# Substitutions in a minibinder against a bacterial fructose phosphotransferase

The binder covered a largely helical surface, together with an adjoining loop, on bacterial protein-N(pi)-phosphohistidine--D-fructose phosphotransferase. All structures were modeled, and the effects on binding were computed estimates that no experiment had tested.

Target sequence: MNIVAVTACPTGIAHTYMAAERLEKAARRLGHTIKVETQGAMGIENELSADDIAHADVVILAAGIAVRNRDRFEGMRIVEVPVQDAIKDPERVVAGLGT

Starting design, a 94-residue minibinder: SEEVREELEELKEQAEELRKELKKVAEKYGKNDESDREFYEILLEFLNMYYRKLVSAEDLSDEELEEKLEILVMIHEEFVEIIEDWVEDQEENQ

This is the structural model for those sequences.
Amino acid sequence: MNIVAVTACPTGIAHTYMAAERLEKAARRLGHTIKVETQGAMGIENELSADDIAHADVVILAAGIAVRNRDRFEGMRIVEVPVQDAIKDPERVVAGLGT
Amino acid sequence: SEEVREELEELKEQAEELRKELKKVAEKYGKNDESDREFYEILLEFLNMYYRKLVSAEDLSDEELEEKLEILVMIHEEFVEIIEDWVEDQEENQ
Repeated sequence: MNIVAVTACPTGIAHTYMAAERLEKAARRLGHTIKVETQGAMGIENELSADDIAHADVVILAAGIAVRNRDRFEGMRIVEVPVQDAIKDPERVVAGLGT
Repeated sequence: SEEVREELEELKEQAEELRKELKKVAEKYGKNDESDREFYEILLEFLNMYYRKLVSAEDLSDEELEEKLEILVMIHEEFVEIIEDWVEDQEENQ
């Protein structure tokens, strides 16, 4: 499965980086491809391209704040979780996509 | 000003204490679970990155530091929240 994700928290650093790294490792363990964009007060990093989005089967939004540029995902399968869930139990988040 | 510099030094001390607390909590609640081990290793890596940001902030001008200090405090508070949430989860699972 091709996954794209956005993680976000007020700073875009602590919760956001933790969630991004945990999701990446969990997705790869379950045999998926993943790209994670991070958002916060410091801006956007690892921004999803139009090609990344066009090839994605699902979008994970793991955020503690409103996700910027959310209209890019209009019409797609979107799974929203609290950023804390991606940090604590990323495998459950990723495994839940398969159903 | 000297207040900004004192605030930065206080934050650095708190960050070192936070790293020590994380190591103590990790030893208490188990490196035997792969998920908890991964969580600890990644969190420590990012906490070390945060500490390096604090050290680098010493080289900023007073004006630049005043602008950055608020976000550094917010980053610190987020790391505290992550650790506290993890400890709470560990204590509930005993």

Binder helix 2 lay along the target helix bearing Tyr17, Met18, Glu21, Arg22, Lys25 and Arg29. Binder helix 3 met the target's Cys9–Thr11 loop, the following Ile13, Ala14 and His15, and Ile87 and Lys88. A script chose the substitutions. Each mutant was built on and compared with the reference, the best design so far, initially the starting design.

## The Thr11 loop and nearby helix

With D59K and E78Q, the binder was predicted to bind less strongly. Binder Glu78 had hydrogen-bonded to the target's His15 and to both the side chain and backbone of Thr11. Gln78 kept only the bond to the Thr11 side chain. Position 59 made no lasting contact either way, so exchanging a charged acceptor for a neutral amide was the likelier cause.

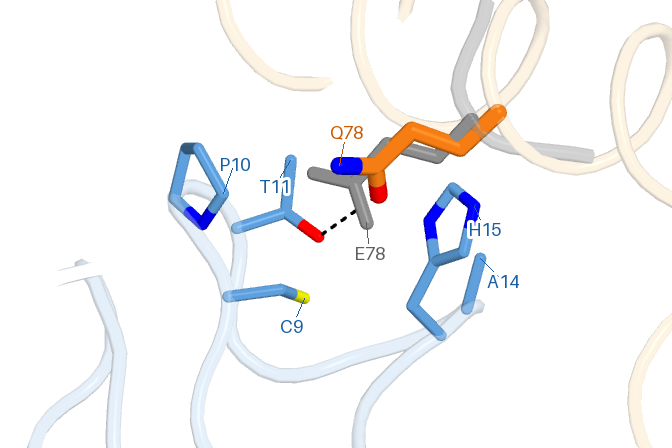
E78Q is shown with the old side chain gray, the new one orange, and target residues including Cys9, Thr11 and His15 blue. Here and below, any dashes link polar atoms that lie close in one sampled model; only those that persist from model to model count as bonds in the text.

The computed effect of L43I and I75F on binding was strongly unfavorable. Binder Leu43 had rested against target Met18, and Ile75 against Thr11 and Ile13. The mutant could not be placed reliably, so any harm from altered branching or aromatic bulk remained conjecture.

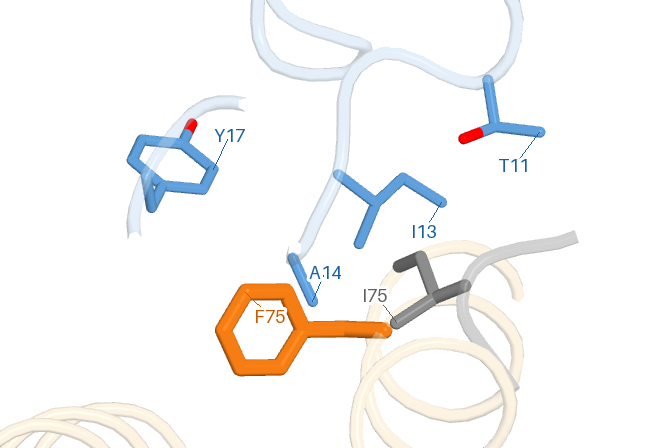
I75F is shown with target Thr11, Ile13, Ala14 and Tyr17.

For I75T and E78Q, binding was expected to decrease. The smaller, polar binder Thr75 still touched target Ile13 but no longer Thr11, and Gln78 again lacked the bonds to His15 and the Thr11 backbone. Binder Ser35 also lost its hydrogen bonding to target Arg22.

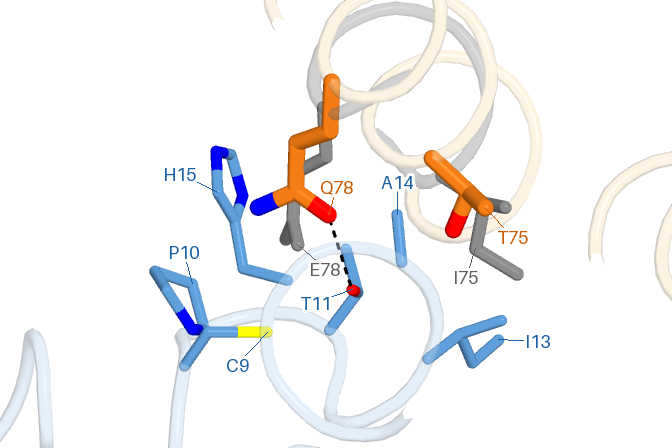
E78Q and I75T are shown with target Thr11, Ile13, Ala14 and His15.

## The target helix from Ala14 to Arg29

Under E38K and F79M, modeled target engagement was greatly reduced, and no dependable complex emerged. Binder Glu38 had formed salt bridges with target Arg22 and Arg29, while Phe79 had covered Ala14. Lysine might have been repelled by the arginines, though its effect could not be separated from the loss of the ring.

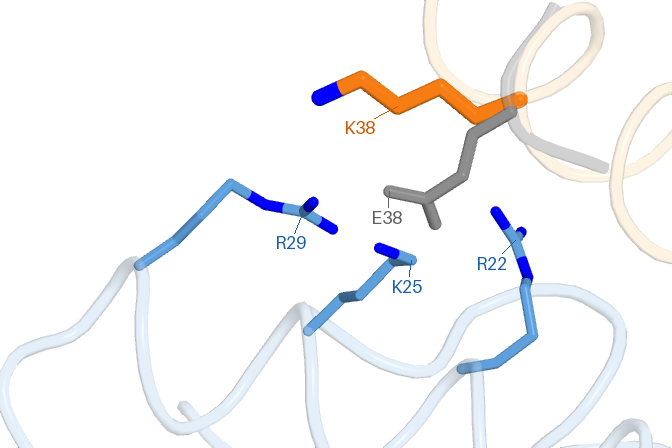
E38K, overlaid on the earlier design's pose, is shown with target Arg22, Lys25 and Arg29.

With E38F and F46Y, the binder was predicted to bind far less strongly. Phenylalanine could not replace the salt bridges of binder Glu38, and tyrosine added a hydroxyl to the ring that had lain against target Tyr17, Met18 and Glu21. The binding mode was too uncertain to apportion the loss.

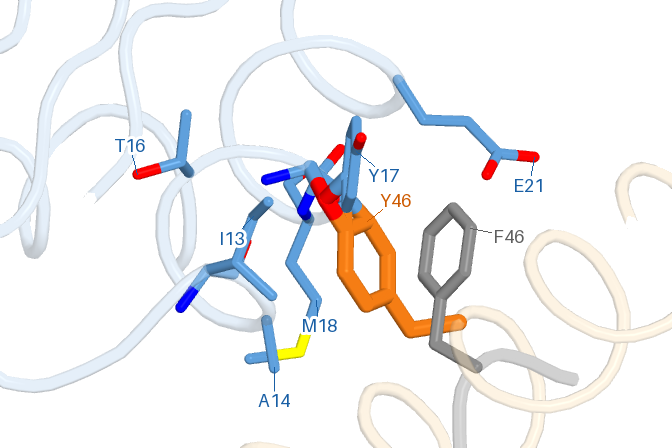
F46Y is shown with target Tyr17, Met18 and Glu21.

## Around Thr11, His15 and Met18

The computed effect of M74F and E78R was strongly unfavorable, with no settled binding mode. Binder Met74 had touched target Thr11 beside the hydrogen bonds of Glu78. Arginine, a long, positive donor, was probably a poor substitute for a carboxylate acceptor, and the rigid Phe74 may have added crowding.

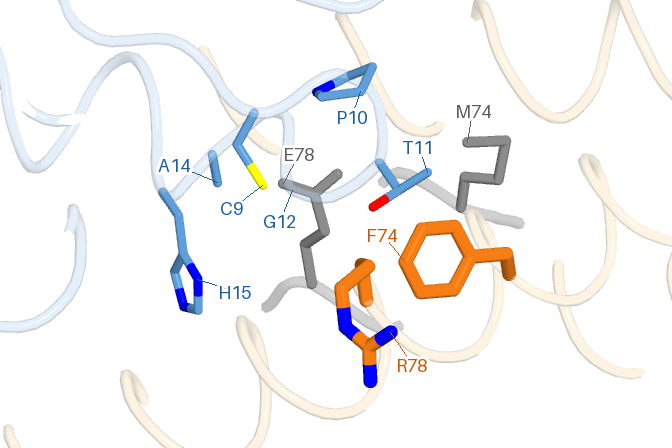
E78R and M74F are shown with target Cys9, Thr11 and His15.

For L43I and D85N, binding was expected to fall sharply. Binder Ile43 touched target Met18 as leucine had, and Asn85, like aspartate, only grazed Gln84 and Lys88. The contacts did not explain this result, although both mutants containing L43I had fared much worse than the reference.

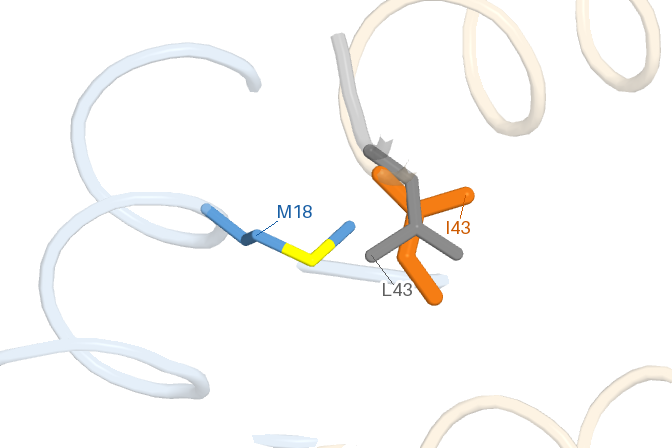
L43I is shown with target Met18.

Under F79W and E81I, modeled engagement was much reduced. Binder Phe79 had lain against target Ala14, and Glu81 against His15. A larger ring or the loss of an acid near the histidine might have been responsible, but the model offered no trustworthy placement to check.

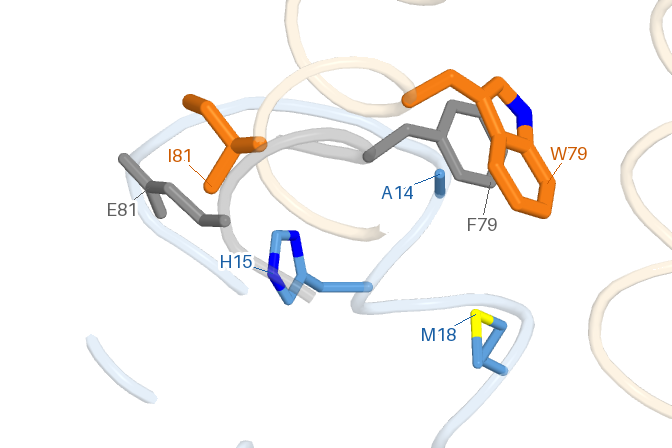
F79W and E81I are shown with target Ala14, His15 and Met18.

With I42Y and E78Y, the binder was predicted to bind far less strongly, and its position became uncertain. Binder Ile42 had nestled among target Met18, Glu21, Arg22 and Lys25. Tyrosine may have been too bulky there, and at position 78 it removed the carboxylate that had engaged target Thr11 and His15.

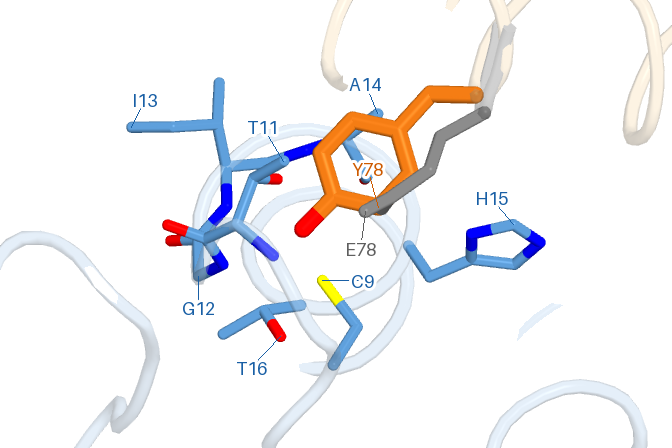
E78Y, overlaid on the earlier design's pose, is shown with target Cys9, Thr11, Ala14 and His15.

## Tyr17, Glu21 and the neighboring loop

The computed effect of M49I and E78S was strongly unfavorable. Binder Ile49 did not maintain methionine's contact with target Tyr17. The short Ser78 bonded to the target's Ala14 backbone in place of Thr11 and His15, while binder Ile71 and Ile75 also left Thr11, suggesting a looser hold on the loop.

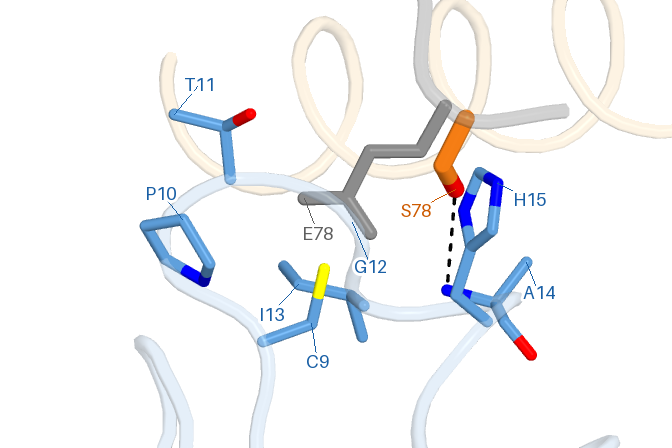
E78S is shown with target Thr11, Gly12, Ala14 and His15.

For F46K and M74E, binding was expected to decrease. Binder Lys46 gained a salt bridge to target Glu21 but lost phenylalanine's contact with Met18, and Glu74 only brushed Thr11, against which methionine had packed. The new ion pair apparently did not repay the lost nonpolar contact.

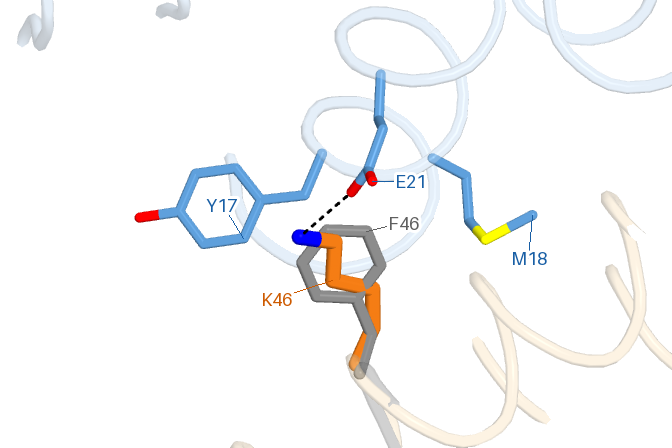
F46K is shown with target Tyr17, Met18 and Glu21.

Under I42L and E78A, modeled engagement was greatly reduced, leaving no reliable pose. Alanine could make none of the side-chain hydrogen bonds of binder Glu78, a plausible cause. Leucine's different shape beside target Met18 and Arg22 could not be judged separately.

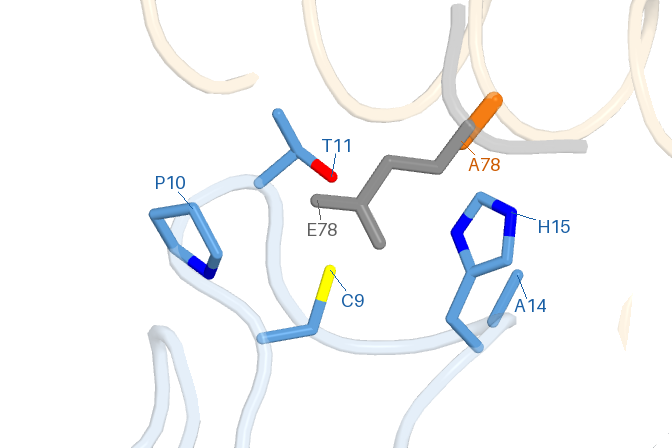
E78A is shown with target Cys9, Thr11 and His15.

With F46L and E91K, the binder was predicted to bind more strongly, and this mutant became the reference. Binder Leu46 stayed against target Tyr17 and Met18 but no longer touched Glu21. A compact hydrophobic side chain may have suited this patch while sparing the carboxylate. Position 91 made no persistent contact before or after, though an indirect charge effect remained possible.

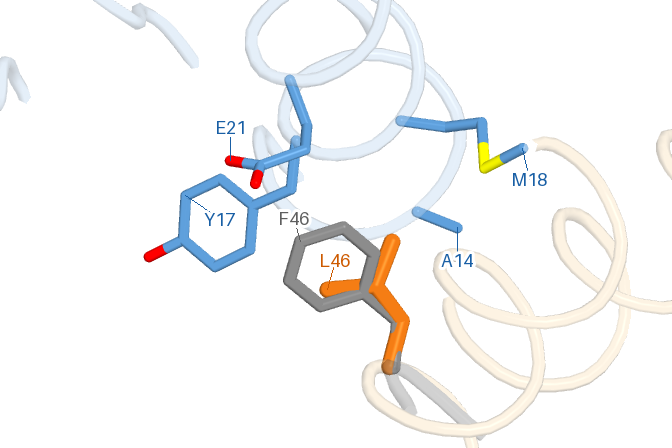
F46L is shown with target Tyr17, Met18 and Glu21.

## Arg22 and Lys88

The computed effect of S35N and I42V was favorable, and both were carried into the reference alongside F46L and E91K. Binder Asn35 preserved serine's hydrogen bonding to target Arg22 and also reached the Lys88 backbone. The smaller Val42 retained all of isoleucine's partners. Binder Glu38 now packed against Arg22 and Trp86 against Lys88, suggesting a closer fit, although binder Glu45 came near the like-charged target Glu21. Neither substitution was tested alone.

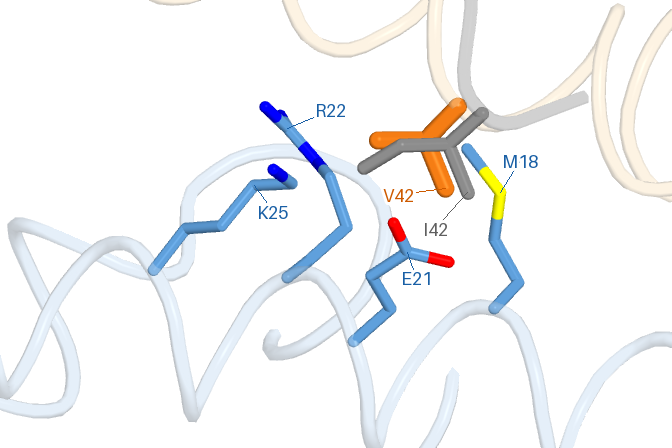
I42V is shown with target Met18, Glu21, Arg22 and Lys25.

## Thr11, His15 and Tyr17

When I75T and E78Q were applied to this reference, binding was expected to decrease. As before, binder Thr75 lost target Thr11, and Gln78 lost the bonds to His15 and the Thr11 backbone. The recently gained contact of binder Trp86 with target Lys88 also disappeared.

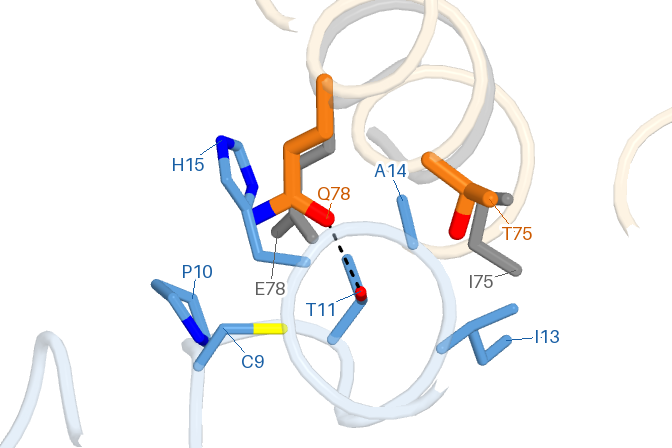
E78Q and I75T are shown with target Thr11, Ile13, Ala14 and His15.

Under M49R and E78Q, modeled engagement was much reduced. Binder Arg49 gave up methionine's packing on target Tyr17 and scarcely reached Glu21. Gln78 bonded to the target's Ala14 backbone rather than Thr11 or His15, and binder Ile71 and Ile75 lost Thr11. This resembled the M49I and E78S mutant, suggesting that the loop slipped when both positions changed.

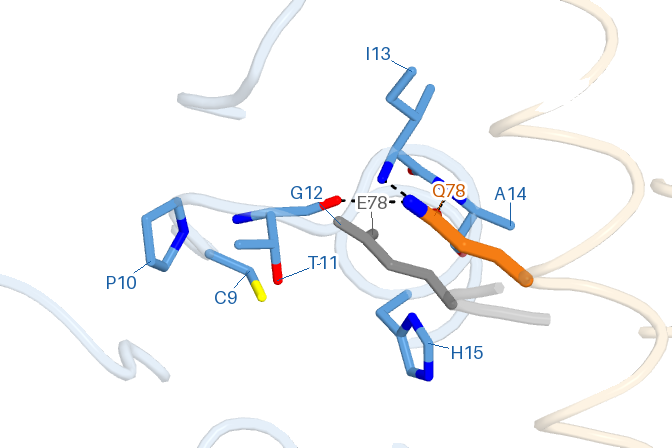
E78Q is shown with target Thr11, Ala14 and His15.

## The interface as a whole

The best design carried S35N, I42V, F46L and E91K. It had a confidently modeled interface and was predicted to bind more strongly than the starting design.

Final design: SEEVREELEELKEQAEELRKELKKVAEKYGKNDENDREFYEVLLELLNMYYRKLVSAEDLSDEELEEKLEILVMIHEEFVEIIEDWVEDQKENQ

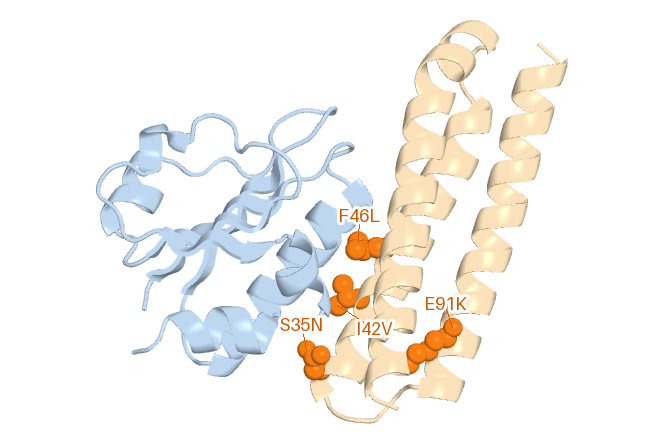
The final complex is shown with the target pale blue, the binder pale orange, and side chains that differ from the start as orange spheres.

The predictions most consistently favored glutamate at binder position 78, hydrogen-bonded to target Thr11 and His15. Every mutant replacing it fared worse, even with glutamine, though each carried a second substitution. Around it, they favored nonpolar binder side chains: Ile71, Met74 and Ile75 on target Thr11, and Phe79 and Ile82 on Ala14.

Along helix 2, the preferred design placed compact hydrophobic Val42 and Leu46, with Phe39, Leu43 and Met49, over target Met18 and Tyr17. Its polar edges paired binder Glu38 with target Arg22 and Arg29, Asn35 with Arg22 and the Lys88 backbone, and Asp89 with the Lys88 side chain.

Within the limits of paired substitutions, the predictions argued against removing the binder's acids at 38 and 78, adding aromatic bulk at the interface, putting isoleucine at 43, or introducing charge at 46, 49 or 74.